# Minibinder design against a Verrucomicrobiota exonuclease domain-containing protein

The target is an exonuclease domain-containing protein from unclassified Verrucomicrobiota, and the sequence used may be just one domain of it. Its site is a mostly helical surface bordered by loops and strands.

Target sequence: MDFTAIDFETANCARGSICAVGLVRVENGKTVATLNTLVDPRADFDRRCMSVHGITPDDVRGAPTFPEVWQKMRPFLYDNVVAHNAAFDMSCLHAALAEYRPPDAGEFDYICTLSISRRLRGRGGNRLDELARALGIGGFRHHDAYEDAAVCAEIFKIFETRTNVNAFKKRFFPPF

Starting binder, 75 residues: MKMTREERIKEREEMYKVRQEAMQKLLKILEKLNDKDKKKFYKLQPKYVLKYEKADLEEQKKLAKKQIKEFKEKF

This is the structural model for those sequences.
Amino acid sequence: MDFTAIDFETANCARGSICAVGLVRVENGKTVATLNTLVDPRADFDRRCMSVHGITPDDVRGAPTFPEVWQKMRPFLYDNVVAHNAAFDMSCLHAALAEYRPPDAGEFDYICTLSISRRLRGRGGNRLDELARALGIGGFRHHDAYEDAAVCAEIFKIFETRTNVNAFKKRFFPPF
Amino acid sequence: MKMTREERIKEREEMYKVRQEAMQKLLKILEKLNDKDKKKFYKLQPKYVLKYEKADLEEQKKLAKKQIKEFKEKF
């Protein structure tokens, strides 16, 4: 199917503190568009978050804010959004949209590759890096939003050949 | 030619406004569409997103007019 894989990094424990966005649009099995951008969350950074993804306050100085990034993202959020542990990414998006309140915050369908992996493989080994390794997908920097979104896209293409991925479809509702 | 950080931010903000105004007009079209035509609407968007990303401010103003005209005719 056609889909858009996404991944967010956050600056702190606030769900709306998005500091990086990765996006990969796949049509007919091919990547046709990408987005790879830092985001100025206009918020403090937790040391724990920085230790995971390596993004610092200095890195986001002068970066676009979430409204500017949303303008680039929104056109791709249709015909299934895909994320690994999508509940996290949807909660981040929900919180960011609650603050920004854009008129184009529509609904869309999404699918979680973590949910599919747990169904096919059981409870263990379902983190993105573990799953990528088990499926023979290598050569990426884990905790980079764009590279994680790209790996998620490759994983989803494999899962399409192994199960009915439409059975995992959920719907995102904006906060307004 | 090297723009200052502040000049780059200001230009980016102006481009954001151009695209936001266009989006408001396109949204009026979108809200009247059935689900099938909404899907067609969204499938046409990547063509313009790619053009906007390559365009300077004046080119984006022209793209916005072209995008609105095409969508009014098609939908």

The site centers on target Pro67, Glu68, Gln71, Lys72, Arg74, Pro75 and Phe76. Flanking target loops supply Arg61 to Pro64, Tyr78, Asp79, Pro103 and Asp104, and a strand supplies Ala33. The binder meets this surface with helices 1 and 2.

All structures and effects here are computed, with no experimental confirmation. Each design makes one or more swaps in the baseline, meaning the best binder so far, and swaps are carried forward only where stated.

1. The complex between the target and the Tyr42→Phe variant is predicted to be far weaker than the baseline complex. Binder Tyr42, on helix 2, rests against target Arg74 and Tyr78 and hydrogen-bonds to Arg74. The variant cannot be placed reliably on the target. Since phenylalanine lacks only the hydroxyl, that hydrogen bond is probably an important anchor.

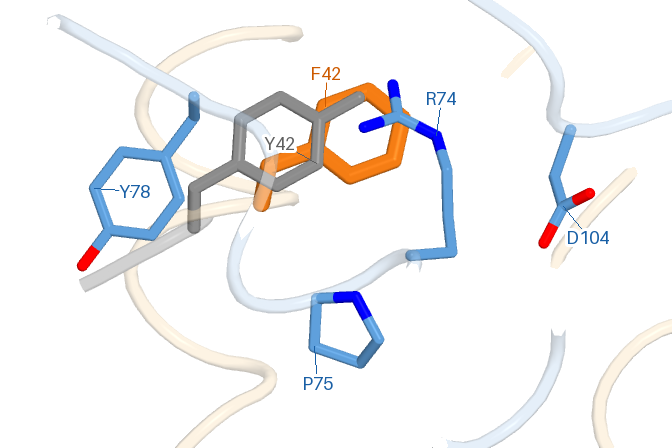
Tyr42→Phe beside target Arg74, Pro75, Tyr78 and Asp104, with the old side chain gray, the new one orange and target residues blue. Throughout, dashed lines are the polar contacts of just the one model drawn; the description keeps to bonds found in a majority of the models.

2. With Arg8→Ala, predicted affinity roughly equals that of the baseline. Neither side chain makes a lasting target contact from this helix 1 position. A salt bridge between binder Lys43 and target Asp2 disappears at no evident cost, which suggests that it contributes little.

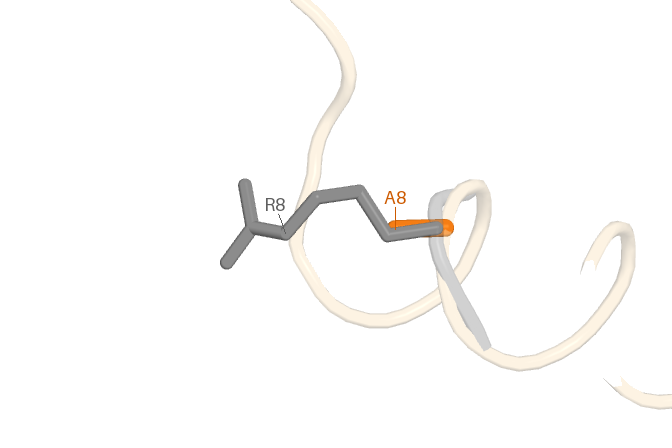
Arg8→Ala, with no target residue near enough to draw.

3. For Tyr16→Arg, modelled binding shows a large loss relative to the baseline. Binder Tyr16, on helix 1, lies across target Pro67, Glu68 and Gln71, and its backbone hydrogen-bonds to Gln71. No dependable arrangement of the complex emerges with arginine. A flexible, charged side chain seems a poor substitute for the ring, even with acidic Glu68 nearby.

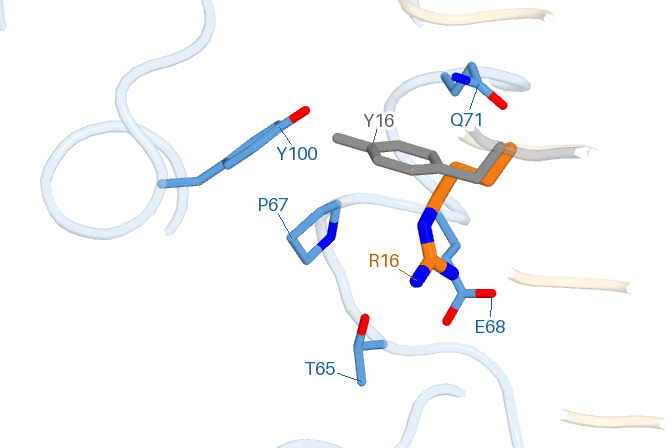
Tyr16→Arg overlaid on the baseline complex, near target Pro67, Glu68, Gln71 and Tyr100.

4. Predicted affinity after Tyr16→Phe, Tyr42→Phe and Glu53→Gln stands far below that of the baseline. The swaps remove both tyrosine hydroxyls and the charge that pairs binder Glu53 with target Lys72, and the binder's placement becomes uncertain. Tyr42→Phe was damaging alone and could account for the result, so the other two swaps cannot be judged here.

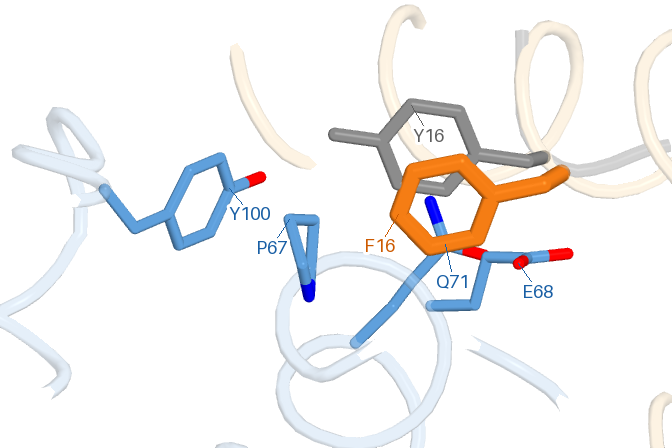
Tyr16→Phe overlaid on the baseline complex, near target Pro67, Glu68, Gln71 and Tyr100.

5. The Tyr16→Thr variant is predicted to bind less tightly than the baseline. Threonine keeps the backbone hydrogen bond to target Gln71 and still touches Pro67, but gives up the ring's packing against Glu68 and Gln71. Binder Gln20 and Lys43 also lose contacts, while binder Val49 gains one with target Lys72. The small, branched side chain probably covers too little of this patch.

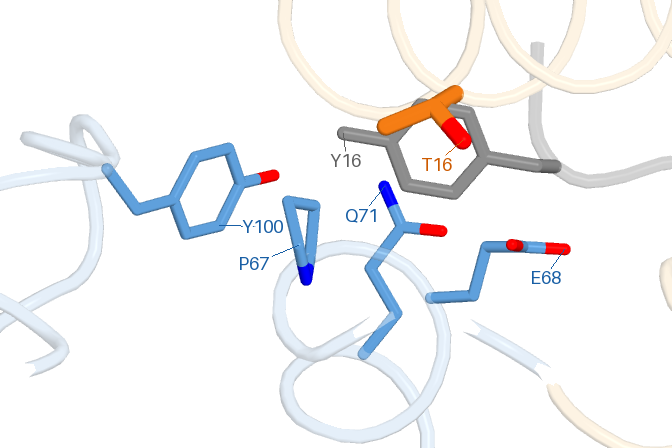
Tyr16→Thr with target Pro67, Glu68, Gln71 and Tyr100.

6. The affinity conferred by Arg5→Ser is expected to about equal that of the baseline. Binder Arg5, on helix 1, leans against target Arg61, bringing two positive charges together. Serine makes no persistent contact, so the lost packing and the relieved repulsion may cancel, or both may be minor.

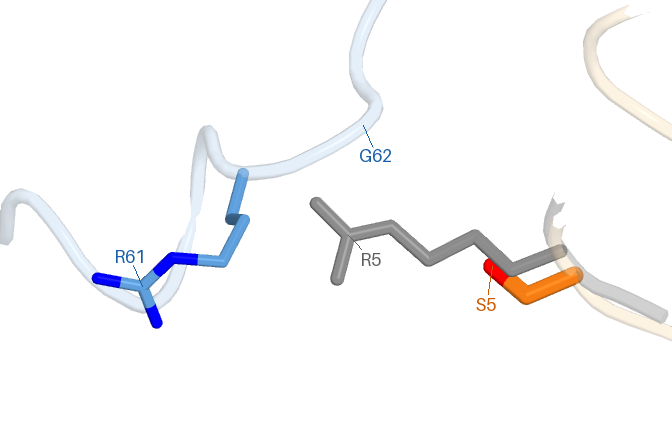
Arg5→Ser with target Arg61 and Gly62.

7. For Tyr16→Phe, Gln24→Leu and Asp35→Lys together, the predicted result is a gain in binding over the baseline. Binder Phe16 keeps the tyrosine's contacts, so the hydroxyl appears dispensable here. On helix 1, Gln24 only grazed target Pro103, whereas Leu24 settles against its nonpolar ring. Binder position 35 has no stable target contact before or after.

Elsewhere, binder Arg5 no longer holds its charge near target Arg61, binder Arg12 loses packing against target Glu68, and binder Gln20 loses its hydrogen bond to target Gln71. The leucine contact is a plausible source of the gain, but no design isolates it. All three swaps enter the baseline.

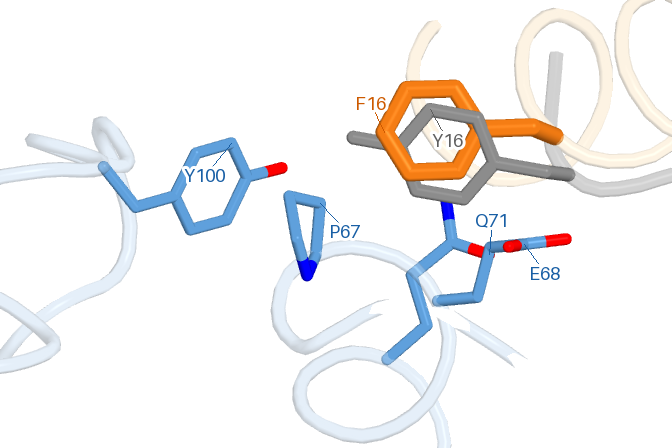
Tyr16→Phe with target Pro67, Glu68, Gln71 and Tyr100.

8. Computed affinity after Lys39→Leu stands about level with that of the baseline. The lysine, on binder helix 2, only brushes target Asp79, while leucine lies against target Tyr78. Trading a marginal contact for this nonpolar one brings no clear benefit, and Lys39 stays.

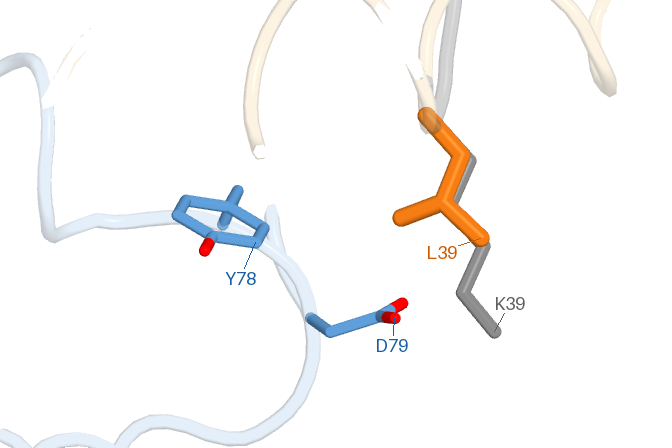
Lys39→Leu with target Tyr78 and Asp79.

9. The Gln45→Met variant is modelled as binding less tightly than the baseline. Both side chains contact target Pro75 from helix 2, so the more hydrophobic methionine finds no new partner. On helix 1, binder Met23 and Leu27 lose contact with target Pro103 while Gln20 gains it. A shift in how the binder sits may explain the loss.

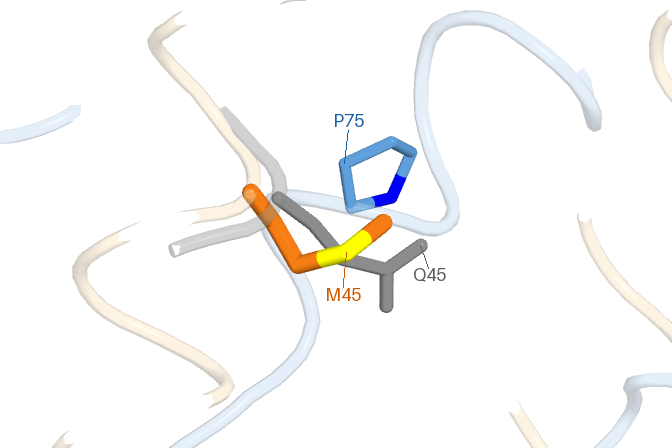
Gln45→Met with target Pro75.

10. With Met23→Leu, expected affinity roughly matches that of the baseline. Methionine, on binder helix 1, reaches target Pro103 and Asp104, while the shorter leucine meets only Asp104. Binder Arg12 gains packing against target Pro64 and Glu68, and binder Gln20 recovers its hydrogen bond to target Gln71. These changes may offset one another, and the baseline is unchanged.

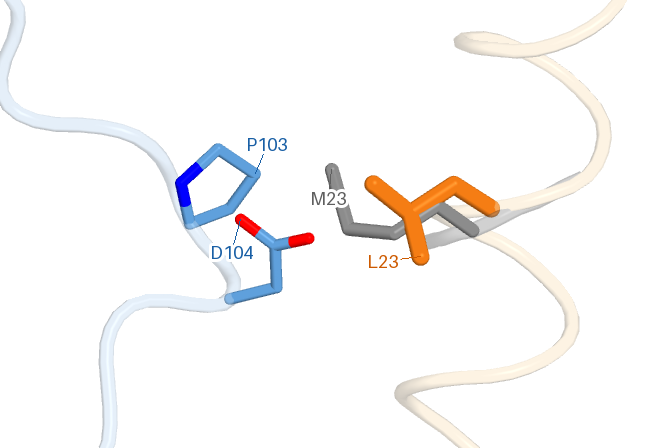
Met23→Leu with target Pro103 and Asp104.

11. For Glu53→Tyr, predicted binding shows a loss relative to the baseline. Binder Glu53, on helix 2, lies alongside target Lys72 and forms a salt bridge with it. Tyrosine preserves the packing but has no charge to offer, and binder Val49 also loses contact with target Phe76. The charge pair probably matters more here than added bulk.

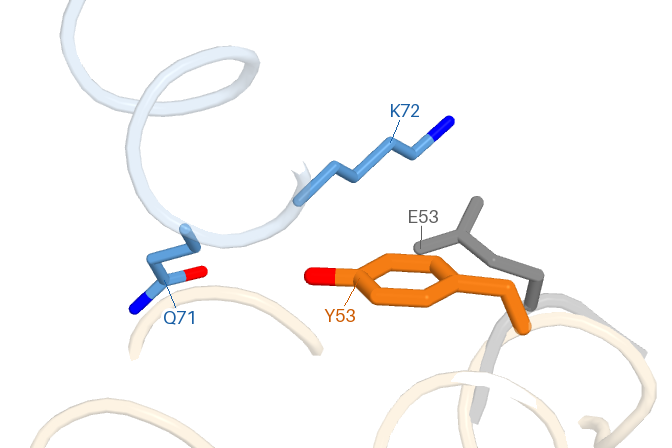
Glu53→Tyr with target Gln71 and Lys72.

12. Modelled affinity after Arg19→Glu, Gln20→Met and Leu24→Ile stands far below that of the baseline. Before the swaps, binder Arg19 rests on target Gln71, binder Gln20 skims target Gln71, Tyr100 and Pro103, and binder Leu24 covers Pro103. The variant has no trustworthy placement from which to read new contacts. The charge reversal, the lost amide or the altered branching could each be responsible.

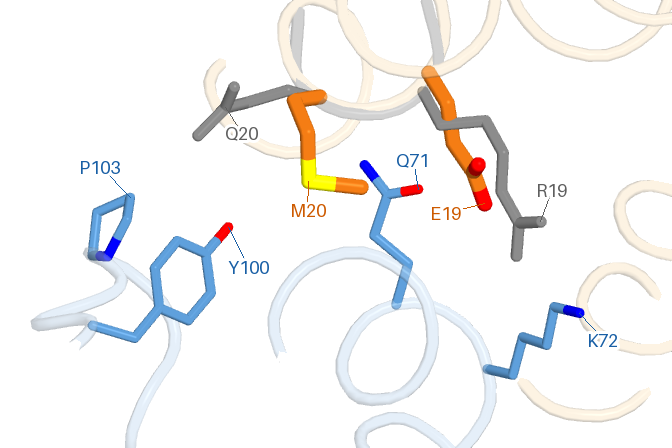
Gln20→Met and Arg19→Glu overlaid on the baseline complex, near target Gln71, Lys72, Tyr100 and Pro103.

13. The Pro46→Ala variant is predicted to bind more tightly than the baseline. Both residues touch target Phe76. Binder Tyr42 gains packing against target Arg74 and binder Gln20 hydrogen-bonds to target Gln71, although binder Val49 leaves target Phe76 and binder Arg5 again approaches target Arg61. Proline lacks the backbone NH used in helical hydrogen bonding, so alanine may let helix 2 sit more favorably. Ala46 joins the baseline.

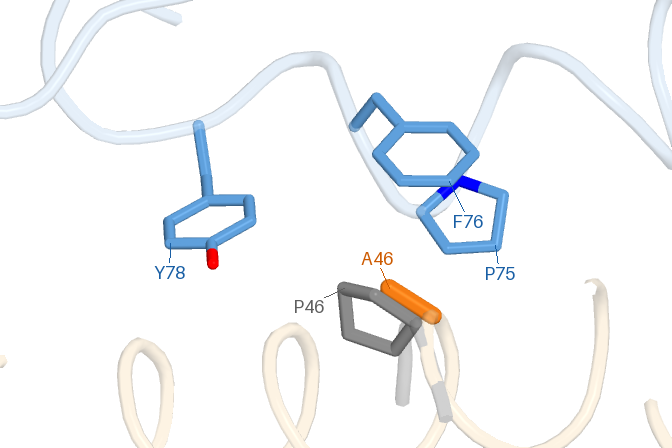
Pro46→Ala with target Pro75, Phe76 and Tyr78.

14. The affinity conferred by Arg12→His, Arg19→Gln and Lys39→Arg is predicted to trail that of the baseline. Binder Arg12, on helix 1, hydrogen-bonds to the backbone of target Gly62, lies against Pro64 and forms a salt bridge with Glu68. Histidine sustains none of this. Binder Gln19 contacts target Gln71, though Gln20 loses its hydrogen bond there. Binder Arg39 keeps the salt bridge that Lys39 now makes with target Asp79 and also reaches Tyr78. Losing Arg12 is the likeliest cause, but that swap is not tested alone.

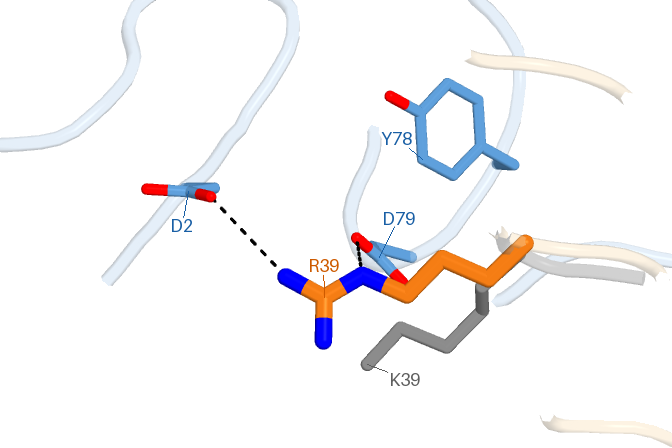
Lys39→Arg with target Asp2, Tyr78 and Asp79.

15. For Leu50→Tyr, computed binding is about on a par with the baseline. Both side chains reach from helix 2 to target Ala33, and tyrosine adds a hydrogen bond to the backbone of target Thr34. The bond between binder Gln20 and target Gln71 is lost, which may offset the addition. Leu50 stays.

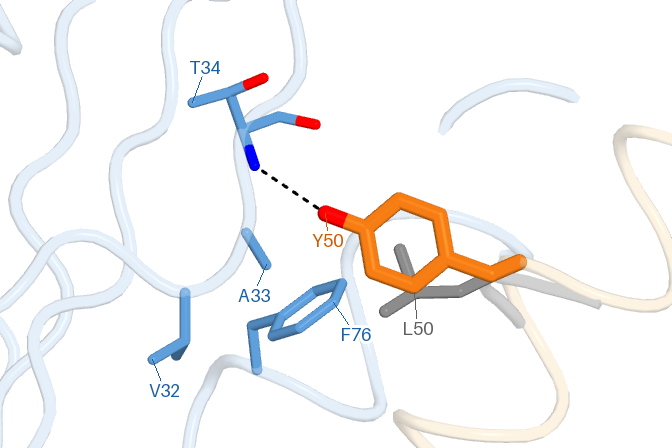
Leu50→Tyr with target Val32, Ala33, Thr34 and Phe76.

16. Expected affinity after Phe16→Thr stands below that of the baseline. Threonine retains the packing and backbone hydrogen bond with target Gln71, but no longer covers Pro67 or Glu68. Binder Gln20 loses its bond to target Gln71, and binder Met23 parts from target Pro103. As in design 5, the patch appears to prefer a broad aromatic face.

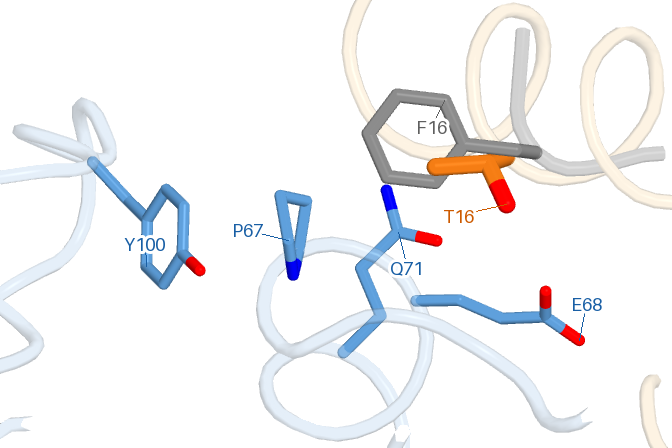
Phe16→Thr with target Pro67, Glu68, Gln71 and Tyr100.

17. The variant carrying Arg12→Lys, Lys39→Asp and Leu50→Lys is predicted to bind far less tightly than the baseline. Its position on the target is unresolved, so any explanation rests on the old contacts. Lysine may be unable to bridge target Gly62 and Glu68 as arginine does. Binder Asp39 would face the like charge of target Asp79, and binder Lys50 would put a charge against nonpolar target Ala33. Their effects cannot be separated.

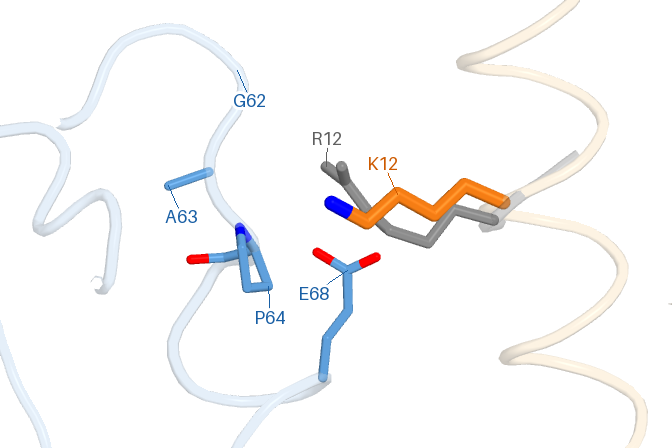
Arg12→Lys overlaid on the baseline complex, near target Gly62, Ala63, Pro64 and Glu68.

18. With Met23→Leu, predicted affinity exceeds that of the baseline. Leucine again keeps the contact with target Asp104 and gives up Pro103, so the contacts do not explain the gain. The same swap was neutral in design 10, which differs only in having proline at binder position 46. Its value may therefore depend on how helix 2 sits. Leu23 is carried forward.

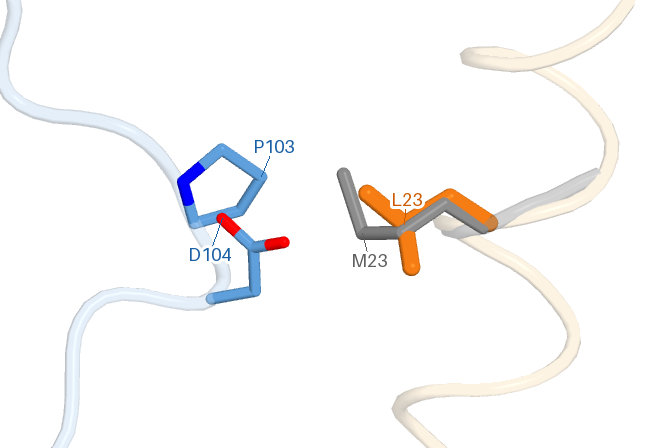
Met23→Leu beside target Pro103 and Asp104.

Design 18 is the best overall, with a confidently modelled interface and predicted binding far stronger than that of the starting binder. It carries Tyr16→Phe, Met23→Leu, Gln24→Leu, Asp35→Lys and Pro46→Ala.

Final binder: MKMTREERIKEREEMFKVRQEALLKLLKILEKLNKKDKKKFYKLQAKYVLKYEKADLEEQKKLAKKQIKEFKEKF

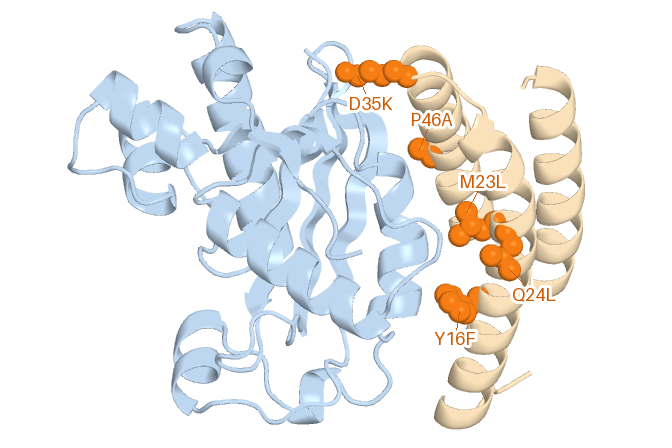
The whole final complex, with the target pale blue, the binder pale orange and side chains that differ from the start as orange spheres.

On binder helix 1, the predictions favor an aromatic ring at position 16, spread over target Pro67, Glu68 and Gln71. They also appear to favor arginine at position 12, linking the target Gly62 backbone to Glu68, although it is replaced only in combination with other swaps. In the best design, binder Arg19 and Gln20 hydrogen-bond to target Gln71, and leucines at binder positions 23, 24 and 27 cover the target loop at Pro103 and Asp104.

On binder helix 2, the predictions favor tyrosine at 42, with its hydroxyl available to target Arg74, and glutamate at 53 opposite target Lys72. Over target Pro75 and Phe76, where binder Val49 also sits, they prefer glutamine to methionine at 45 and alanine to proline at 46. Binder positions 5, 8, 39 and 50 tolerate the single swaps tried, without benefit.

The changes to avoid, on these predictions, are removing the binder's Tyr42 hydroxyl, putting a small or charged residue at 16, and trading the Glu53 salt bridge for bulk. Charge reversals at binder positions 19 and 39 also deserve caution, though the evidence against them comes only from designs with several swaps.